Client: The target is a lactococcin 972 family bacteriocin from Streptomycetaceae, possibly just one domain of it: MTFTINPSSKTMSPQRATESVGGGTWEYGSGIDGGSKSCWSNYVHPSLRHSATATIANAVDKEYADAGSWADAYVTAGLSYTCKAYWATY

The starting design, a 68-residue minibinder, is: QEGLVIDPGDPNDPEGAKDFIRSVTEELSDEQVDDIVEANAEFFERIFAEHPEAKKIYEEYLARRAAQ

Modelled complex:
Amino acid sequence: MTFTINPSSKTMSPQRATESVGGGTWEYGSGIDGGSKSCWSNYVHPSLRHSATATIANAVDKEYADAGSWADAYVTAGLSYTCKAYWATY
Amino acid sequence: QEGLVIDPGDPNDPEGAKDFIRSVTEELSDEQVDDIVEANAEFFERIFAEHPEAKKIYEEYLARRAAQ
């Protein structure tokens, strides 16, 4: 499990990253979307079934994909709330 | 396998501060919580000093944990 605290929390700047995790490629981030906060998690694994999940407050999007296809999760909610981005393999 | 990142919202807003502490304590193991709080002591101390309701959430988490 990977945990990140963003010290730049003094601003609502977009934050995004790409990492190689679990044998796949994970792209995640948050940003401002028309007066709301956006949160995303995109994950692809070349050989395993997988999922990506994005949550803010009570908003949840969980997407599954077969090997080789991207799972793309995206939610929006209030500006103040924490974004949680997940990946998983099966 | 699985993984997670927690990207804090606006900790200057009381609702954001509460949501962040709730997210940390609900998503991580007790060891991970202690490690994160210790590694980021100044950040958490500021949140708790500025936001009593967020501090209360953390204290209630510690109490529940101690009662197990």

Where do they meet?

Consultant: The binder's first strand pairs with the target strand running from C83 to T89, and binder V5 rests against target W26 and Y28. The binder's first helix meets target Y81, T82, K84 and Y86, while binder F20, I36 and F44 gather around target I5. All structures and mutation effects here come from computer prediction, not measurement. Each candidate is compared with the baseline, the best design so far.

Client: The first candidate changes D to N at position 7, S to I at 23, Q to D at 32 and N to F at 40. Binder D7 hydrogen-bonds to target S30 and pairs with C83, S23 touches target T82 and K84, and the other two have no steady contact. What does this do to binding?

Consultant: Nothing notable; predicted binding holds steady, so the baseline stays. N7 adds hydrogen bonds to target F3 and K37, and I23 keeps the serine's partners. D32 forms a salt bridge with target K10, and F40 reaches target I5 and K10 through M12. Extra contacts need not mean improvement, though gains and losses could be cancelling.

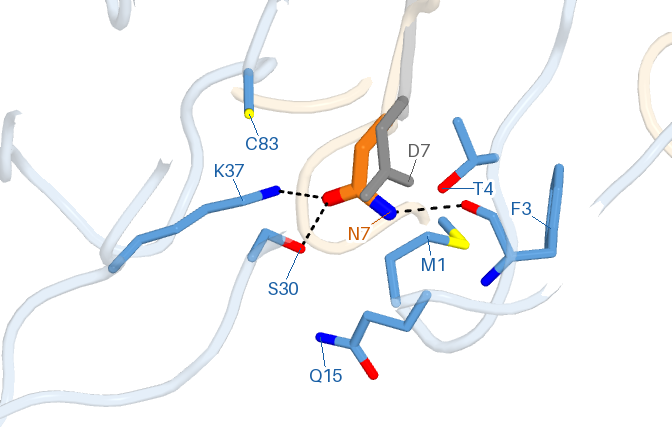
D to N at position 7 near target F3, S30, K37 and C83, with the old side chain gray, the new one orange and target residues blue. The close-ups each come from a single predicted structure, whose polar contacts are dashed; a bond that most other predictions lack is treated as absent in the text.

Client: Binder L4 lies against target Y86. How does L to F at position 4 change affinity?

Consultant: It probably lowers it, according to the prediction. F4 keeps target Y86 and adds P7, but neighboring binder V5 loses its packing against target A85. The ring may be too bulky to let the paired strands sit comfortably.

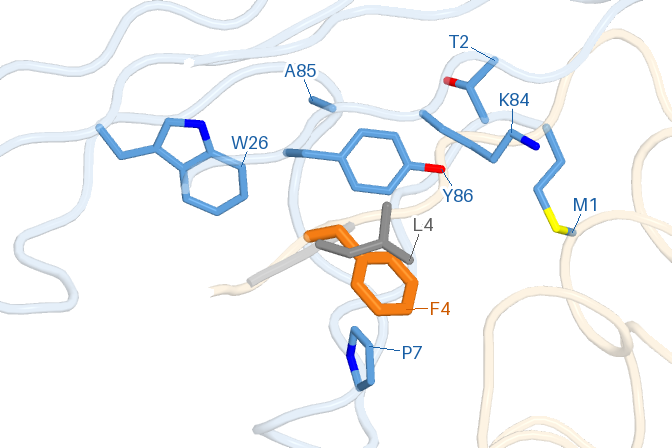
L to F at position 4, with target P7, A85 and Y86.

Client: Take I to S at position 6, N to L at 12, F to V at 20 and S to E at 23. Binder I6 touches target K84, N12 has no steady partner, F20 meets target I5, and S23 meets target T82 and K84. Which way does affinity shift?

Consultant: Sharply downward in the prediction, with no reliable bound arrangement to inspect. Shrinking two hydrophobic side chains could undermine both the interface and the binder's core, but no single mutation can be blamed.

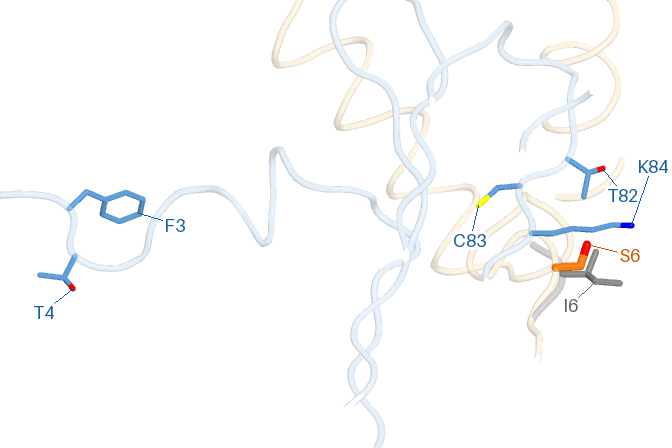
I to S at position 6, with target T4, C83 and K84.

Client: Binder P8, in the loop after the strand, only grazes target T4, I5, K37 and T82. Tighter or looser after P to Y at position 8?

Consultant: Looser, as modelled. Y8 gains packing and a backbone hydrogen bond with target F3, but binder D10 loses its hold on target S80. Proline's rigidity may help position this loop in the current baseline.

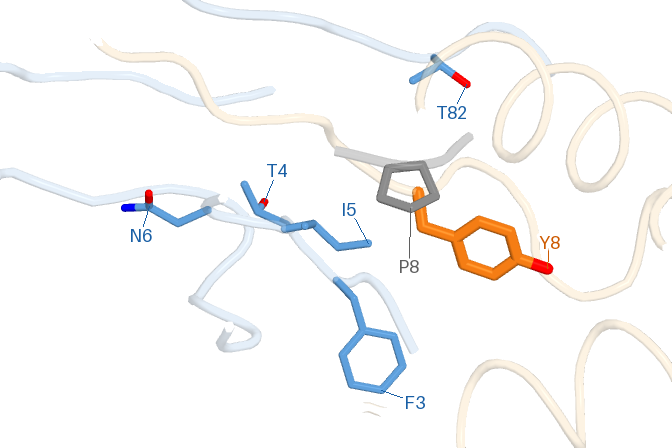
P to Y at position 8, with target F3, T4, I5 and T82.

Client: Binder Q32, on the second helix, has no steady target contact. Q to F at position 32: keep or toss?

Consultant: Toss; predicted binding worsens. F32 does reach target F3, and two aromatic rings often suit each other, so the contacts don't explain the loss.

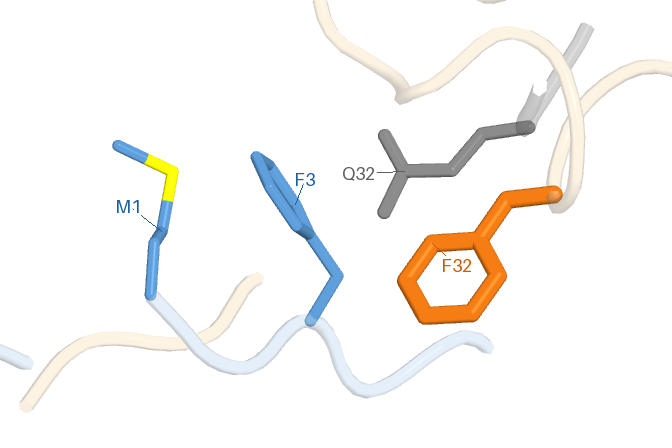
Q to F at position 32, with target M1 and F3.

Client: Binder G9 sits in the loop, brushing target K37, S80, Y81 and T82. What is the expected effect of G to W at position 9?

Consultant: It is expected to diminish binding greatly, and no dependable complex emerges. Glycine takes little room and permits unusual backbone turns, so tryptophan could crowd the target or distort the loop.

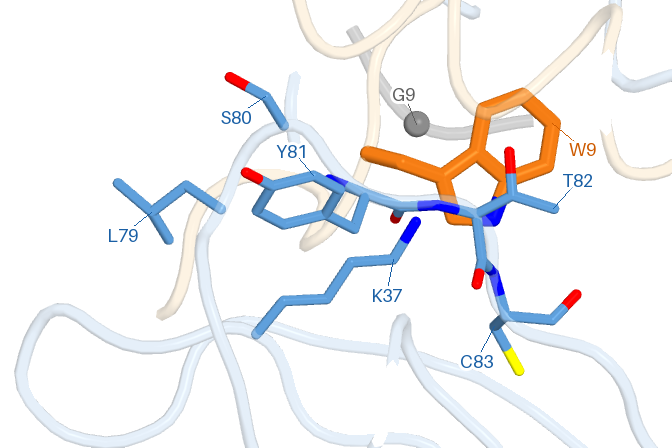
G to W at position 9, laid onto the baseline pose beside target K37 and L79 through C83.

Client: This candidate has L to I at position 4, D to F at 7, P to F at 8 and D to N at 13. The original residues meet target Y86, S30 with C83, the edge of T82, and S80, respectively. What does the set do to binding?

Consultant: It weakens predicted binding. I4 adds target K84, F7 spreads across target T4, Q15 and Y28 through S30, F8 engages target F3, and N13 keeps target S80. Binder D10 loses its backbone bond to S80, as it does with tyrosine at 8. The loop may be disturbed again, but the four effects can't be separated.

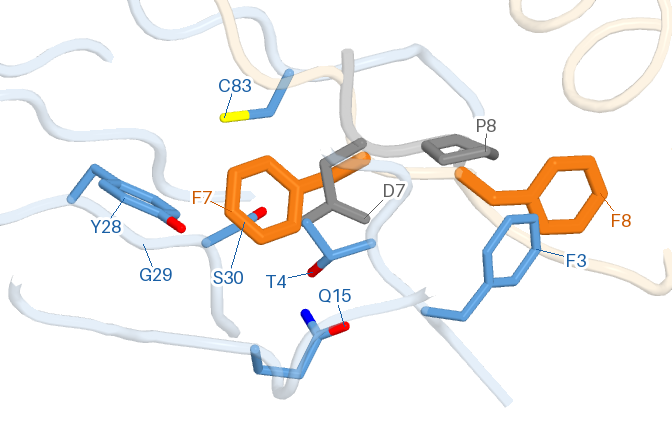
D to F at position 7 and P to F at position 8, with target F3, T4, Y28, S30 and C83.

Client: Binder S23 faces target T82 and K84 from the first helix. How does S to L at position 23 change affinity?

Consultant: It probably lowers it a great deal; the prediction finds no trustworthy placement. Leucine may fit badly between helix and target. Size alone isn't the explanation, since isoleucine is tolerated here in the first candidate, albeit alongside other mutations.

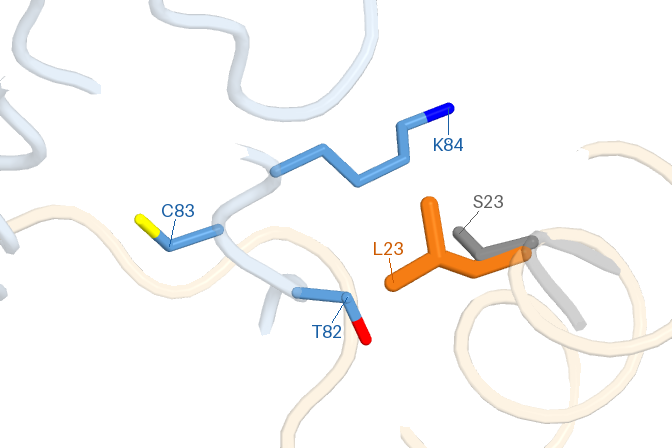
S to L at position 23, laid onto the baseline pose beside target T82, C83 and K84.

Client: Back to binder L4, against target Y86. Which way does L to I at position 4, alone, shift affinity?

Consultant: Upward; predicted affinity rises, and this becomes the baseline. I4 touches target P7, K84 and Y86, and binder E27 now leans on Y86 too. Isoleucine branches close to the backbone and favors strands, which may suit this position better than leucine or phenylalanine.

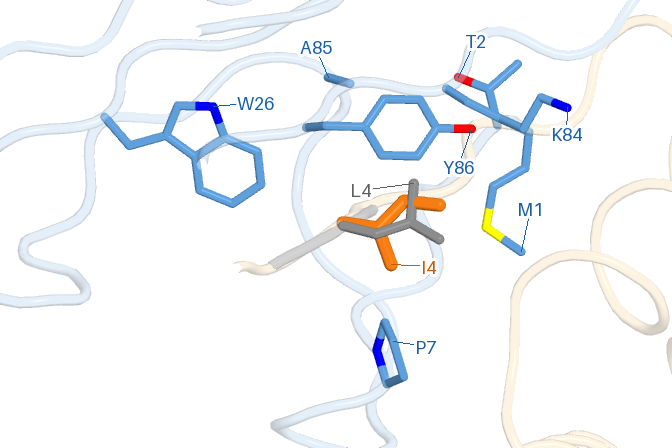
L to I at position 4, with target P7, K84 and Y86.

Client: With I4 in place, binder P8 touches target F3 and makes a backbone hydrogen bond to K37. Tighter or looser after P to Y at position 8 now?

Consultant: Looser, by prediction. Y8 packs and pairs with target F3, but the K37 bond goes, binder I4 loses target K84, and binder D13 loses packing against target S80. The substitution again seems to unsettle its neighbors.

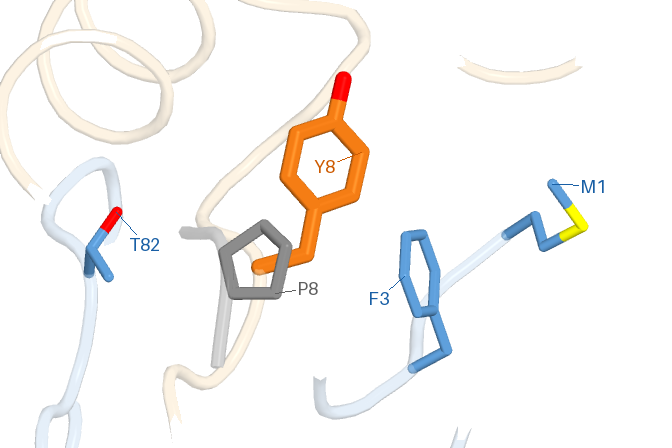
P to Y at position 8, with target M1, F3 and T82.

Client: Consider V to A at position 5, P to L at 8, D to N at 13 and D to E at 19. Binder V5 contacts target T4, N6, W26, Y28 and A85, and P8 meets target F3 and K37. D13 and D19 hydrogen-bond to target S80 and T82, respectively. Keep or toss?

Consultant: Toss; modelled binding worsens. A5 retains target W26, Y28 and the backbone pairing with A85, but L8 and N13 hardly reach their partners. E19 touches target Y81 and T82 without the hydrogen bonds, perhaps because it is too long. Weaker anchoring along target S80 to T82 is a plausible cause, though nothing isolates it.

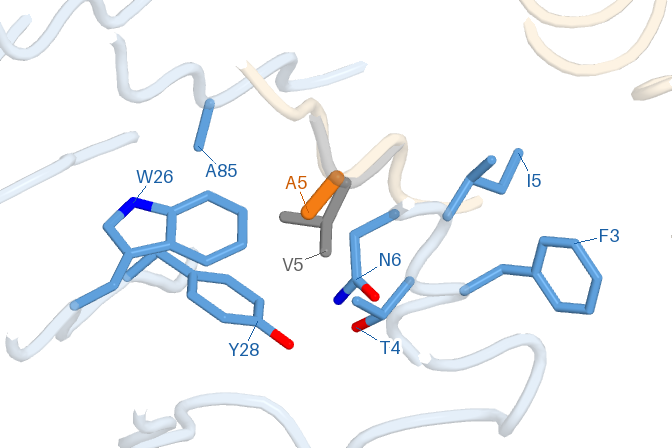
V to A at position 5, with target T4, N6, W26, Y28 and A85.

Client: What is the expected effect of E to F at position 2, P to A at 8, E to G at 27 and N to T at 40? Binder E2 touches target A88, P8 meets target F3 and K37, and N40 skims target M12. E27 forms a salt bridge with target K84 and a hydrogen bond with Y86.

Consultant: They are expected to diminish binding. F2 keeps target A88 and T40 reaches target I5, but A8 makes only glancing contacts and G27 has no steady ones. Losing the glutamate's bonds, and putting flexible glycine in a helix, could both contribute.

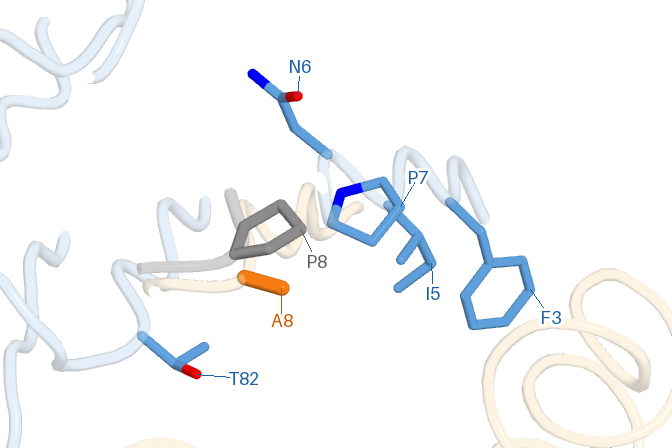
P to A at position 8, with target F3, I5, N6 and T82.

Client: Binder D7 now hydrogen-bonds to target S30, forms a salt bridge with K37 and pairs with C83. What does D to I at position 7 do to binding?

Consultant: It strengthens predicted binding, so I7 joins I4 in the baseline. The side chain's polar bonds disappear, but I7 keeps the backbone pairing with target C83 and nestles against T4, G29 and S30. Compact nonpolar packing and a preference for strands probably outweigh the lost charge pair.

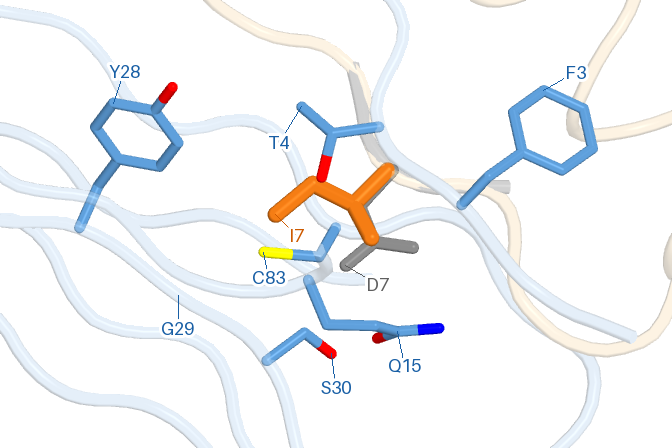
D to I at position 7, with target T4, G29, S30 and C83.

Client: Binder S23 still touches target T82 and K84. How does S to D at position 23 change affinity?

Consultant: The prediction is that it probably lowers it. D23 gains a salt bridge with target K84, while binder F20 loses a backbone hydrogen bond to target T82. Binder E27 already pairs with that lysine, so a second acid may add little while displacing the helix.

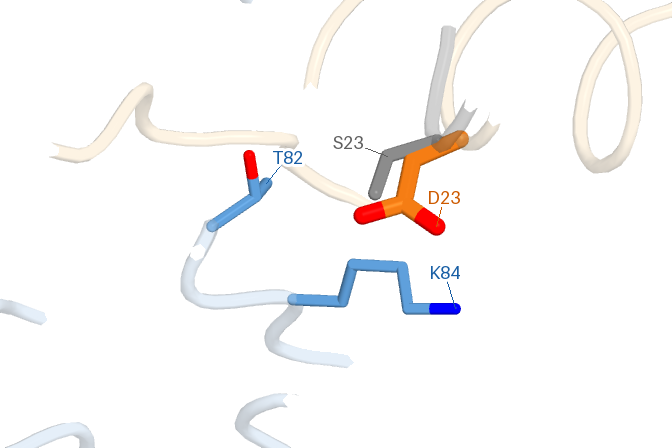
S to D at position 23, with target T82 and K84.

Client: Binder E27 has that salt bridge to target K84 and its hydrogen bond to Y86. Which way does E to F at position 27 shift affinity?

Consultant: Downward; computed affinity drops. F27 lies against both residues but can make neither bond, and binder D19 loses a hydrogen bond to target T82. Here polar pairing seems to matter more than nonpolar contact.

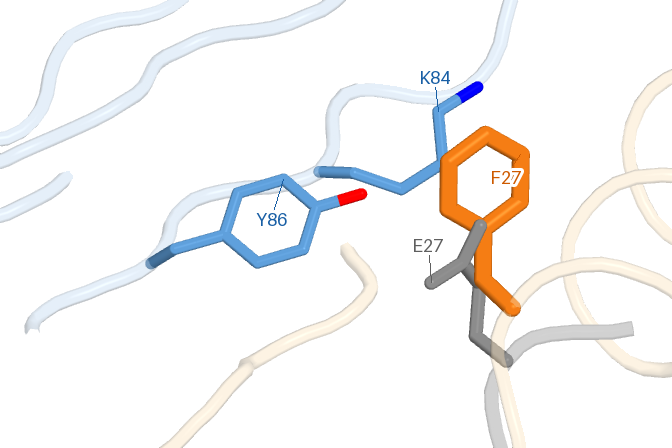
E to F at position 27, with target K84 and Y86.

Client: Take Q to E at position 1, V to A at 5, P to Y at 8 and D to Y at 35. Binder Q1 meets target W87 and T89, V5 touches target T4, N6, W26, Y28 and A85, P8 meets target F3 and K37, and D35 forms a salt bridge with target K10. Tighter or looser?

Consultant: Tighter, as modelled, and all four enter the baseline. E1 keeps the same contacts, A5 retains target W26, Y28 and A85, Y8 touches target S8, and Y35 has no steady partner. The pose shifts: binder I4 gains backbone pairing with target T2, and I7 reaches target Y28. That rearrangement may explain why tyrosine at 8 is accommodated despite its earlier results, but no mutation earns individual credit.

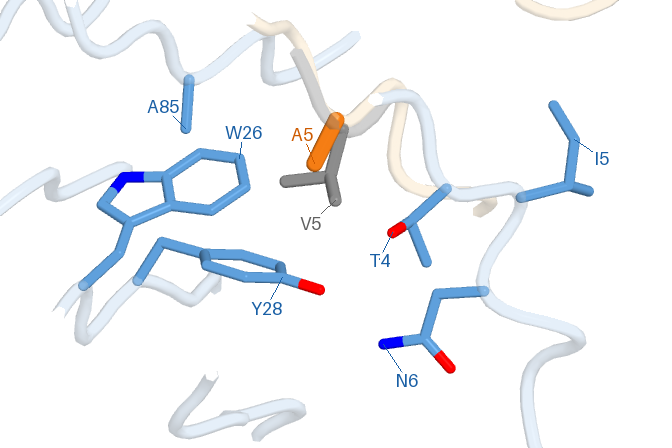
V to A at position 5, with target T4, W26, Y28 and A85.

Client: Which design comes out best overall?

Consultant: That one, with E1, I4, A5, I7, Y8 and Y35. Its predicted binding is far better than the starting design's, and the modelled interface is confident. Its sequence is: EEGIAIIYGDPNDPEGAKDFIRSVTEELSDEQVDYIVEANAEFFERIFAEHPEAKKIYEEYLARRAAQ

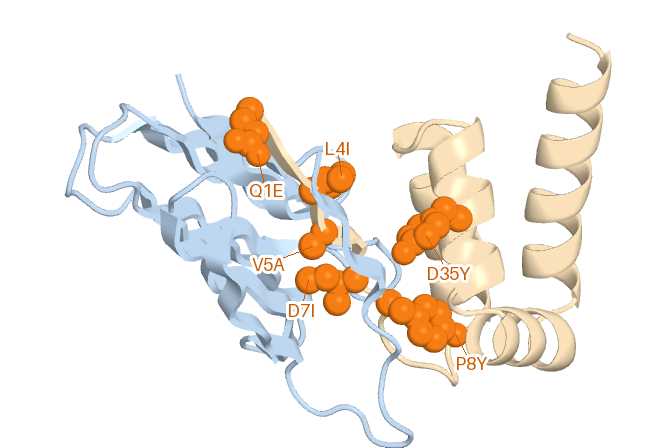
The whole final complex, with the target pale blue, the binder pale orange and side chains that differ from the start as orange spheres.

Client: So what does this target want from a binder?

Consultant: The predictions favor a binder strand, positions 1 to 7, that pairs with target C83 to T89 on one side and T2 to T4 on the other. Isoleucine at 4 and 7 has the clearest support, since each helps alone. A small nonpolar residue at 5 faces target W26 and Y28, and hydrophobic residues at binder 20, 36, 43 and 44 surround target I5.

Along the first helix, they favor polar partners: binder D19 and S23 for target T82, and E27 for target K84 and Y86. They disfavor phenylalanine at 4, 27 or 32, tryptophan in place of binder G9, and leucine or aspartate at 23. Position 8 depends on context, with proline preferred until the pose shifts, when tyrosine fits as part of a combination.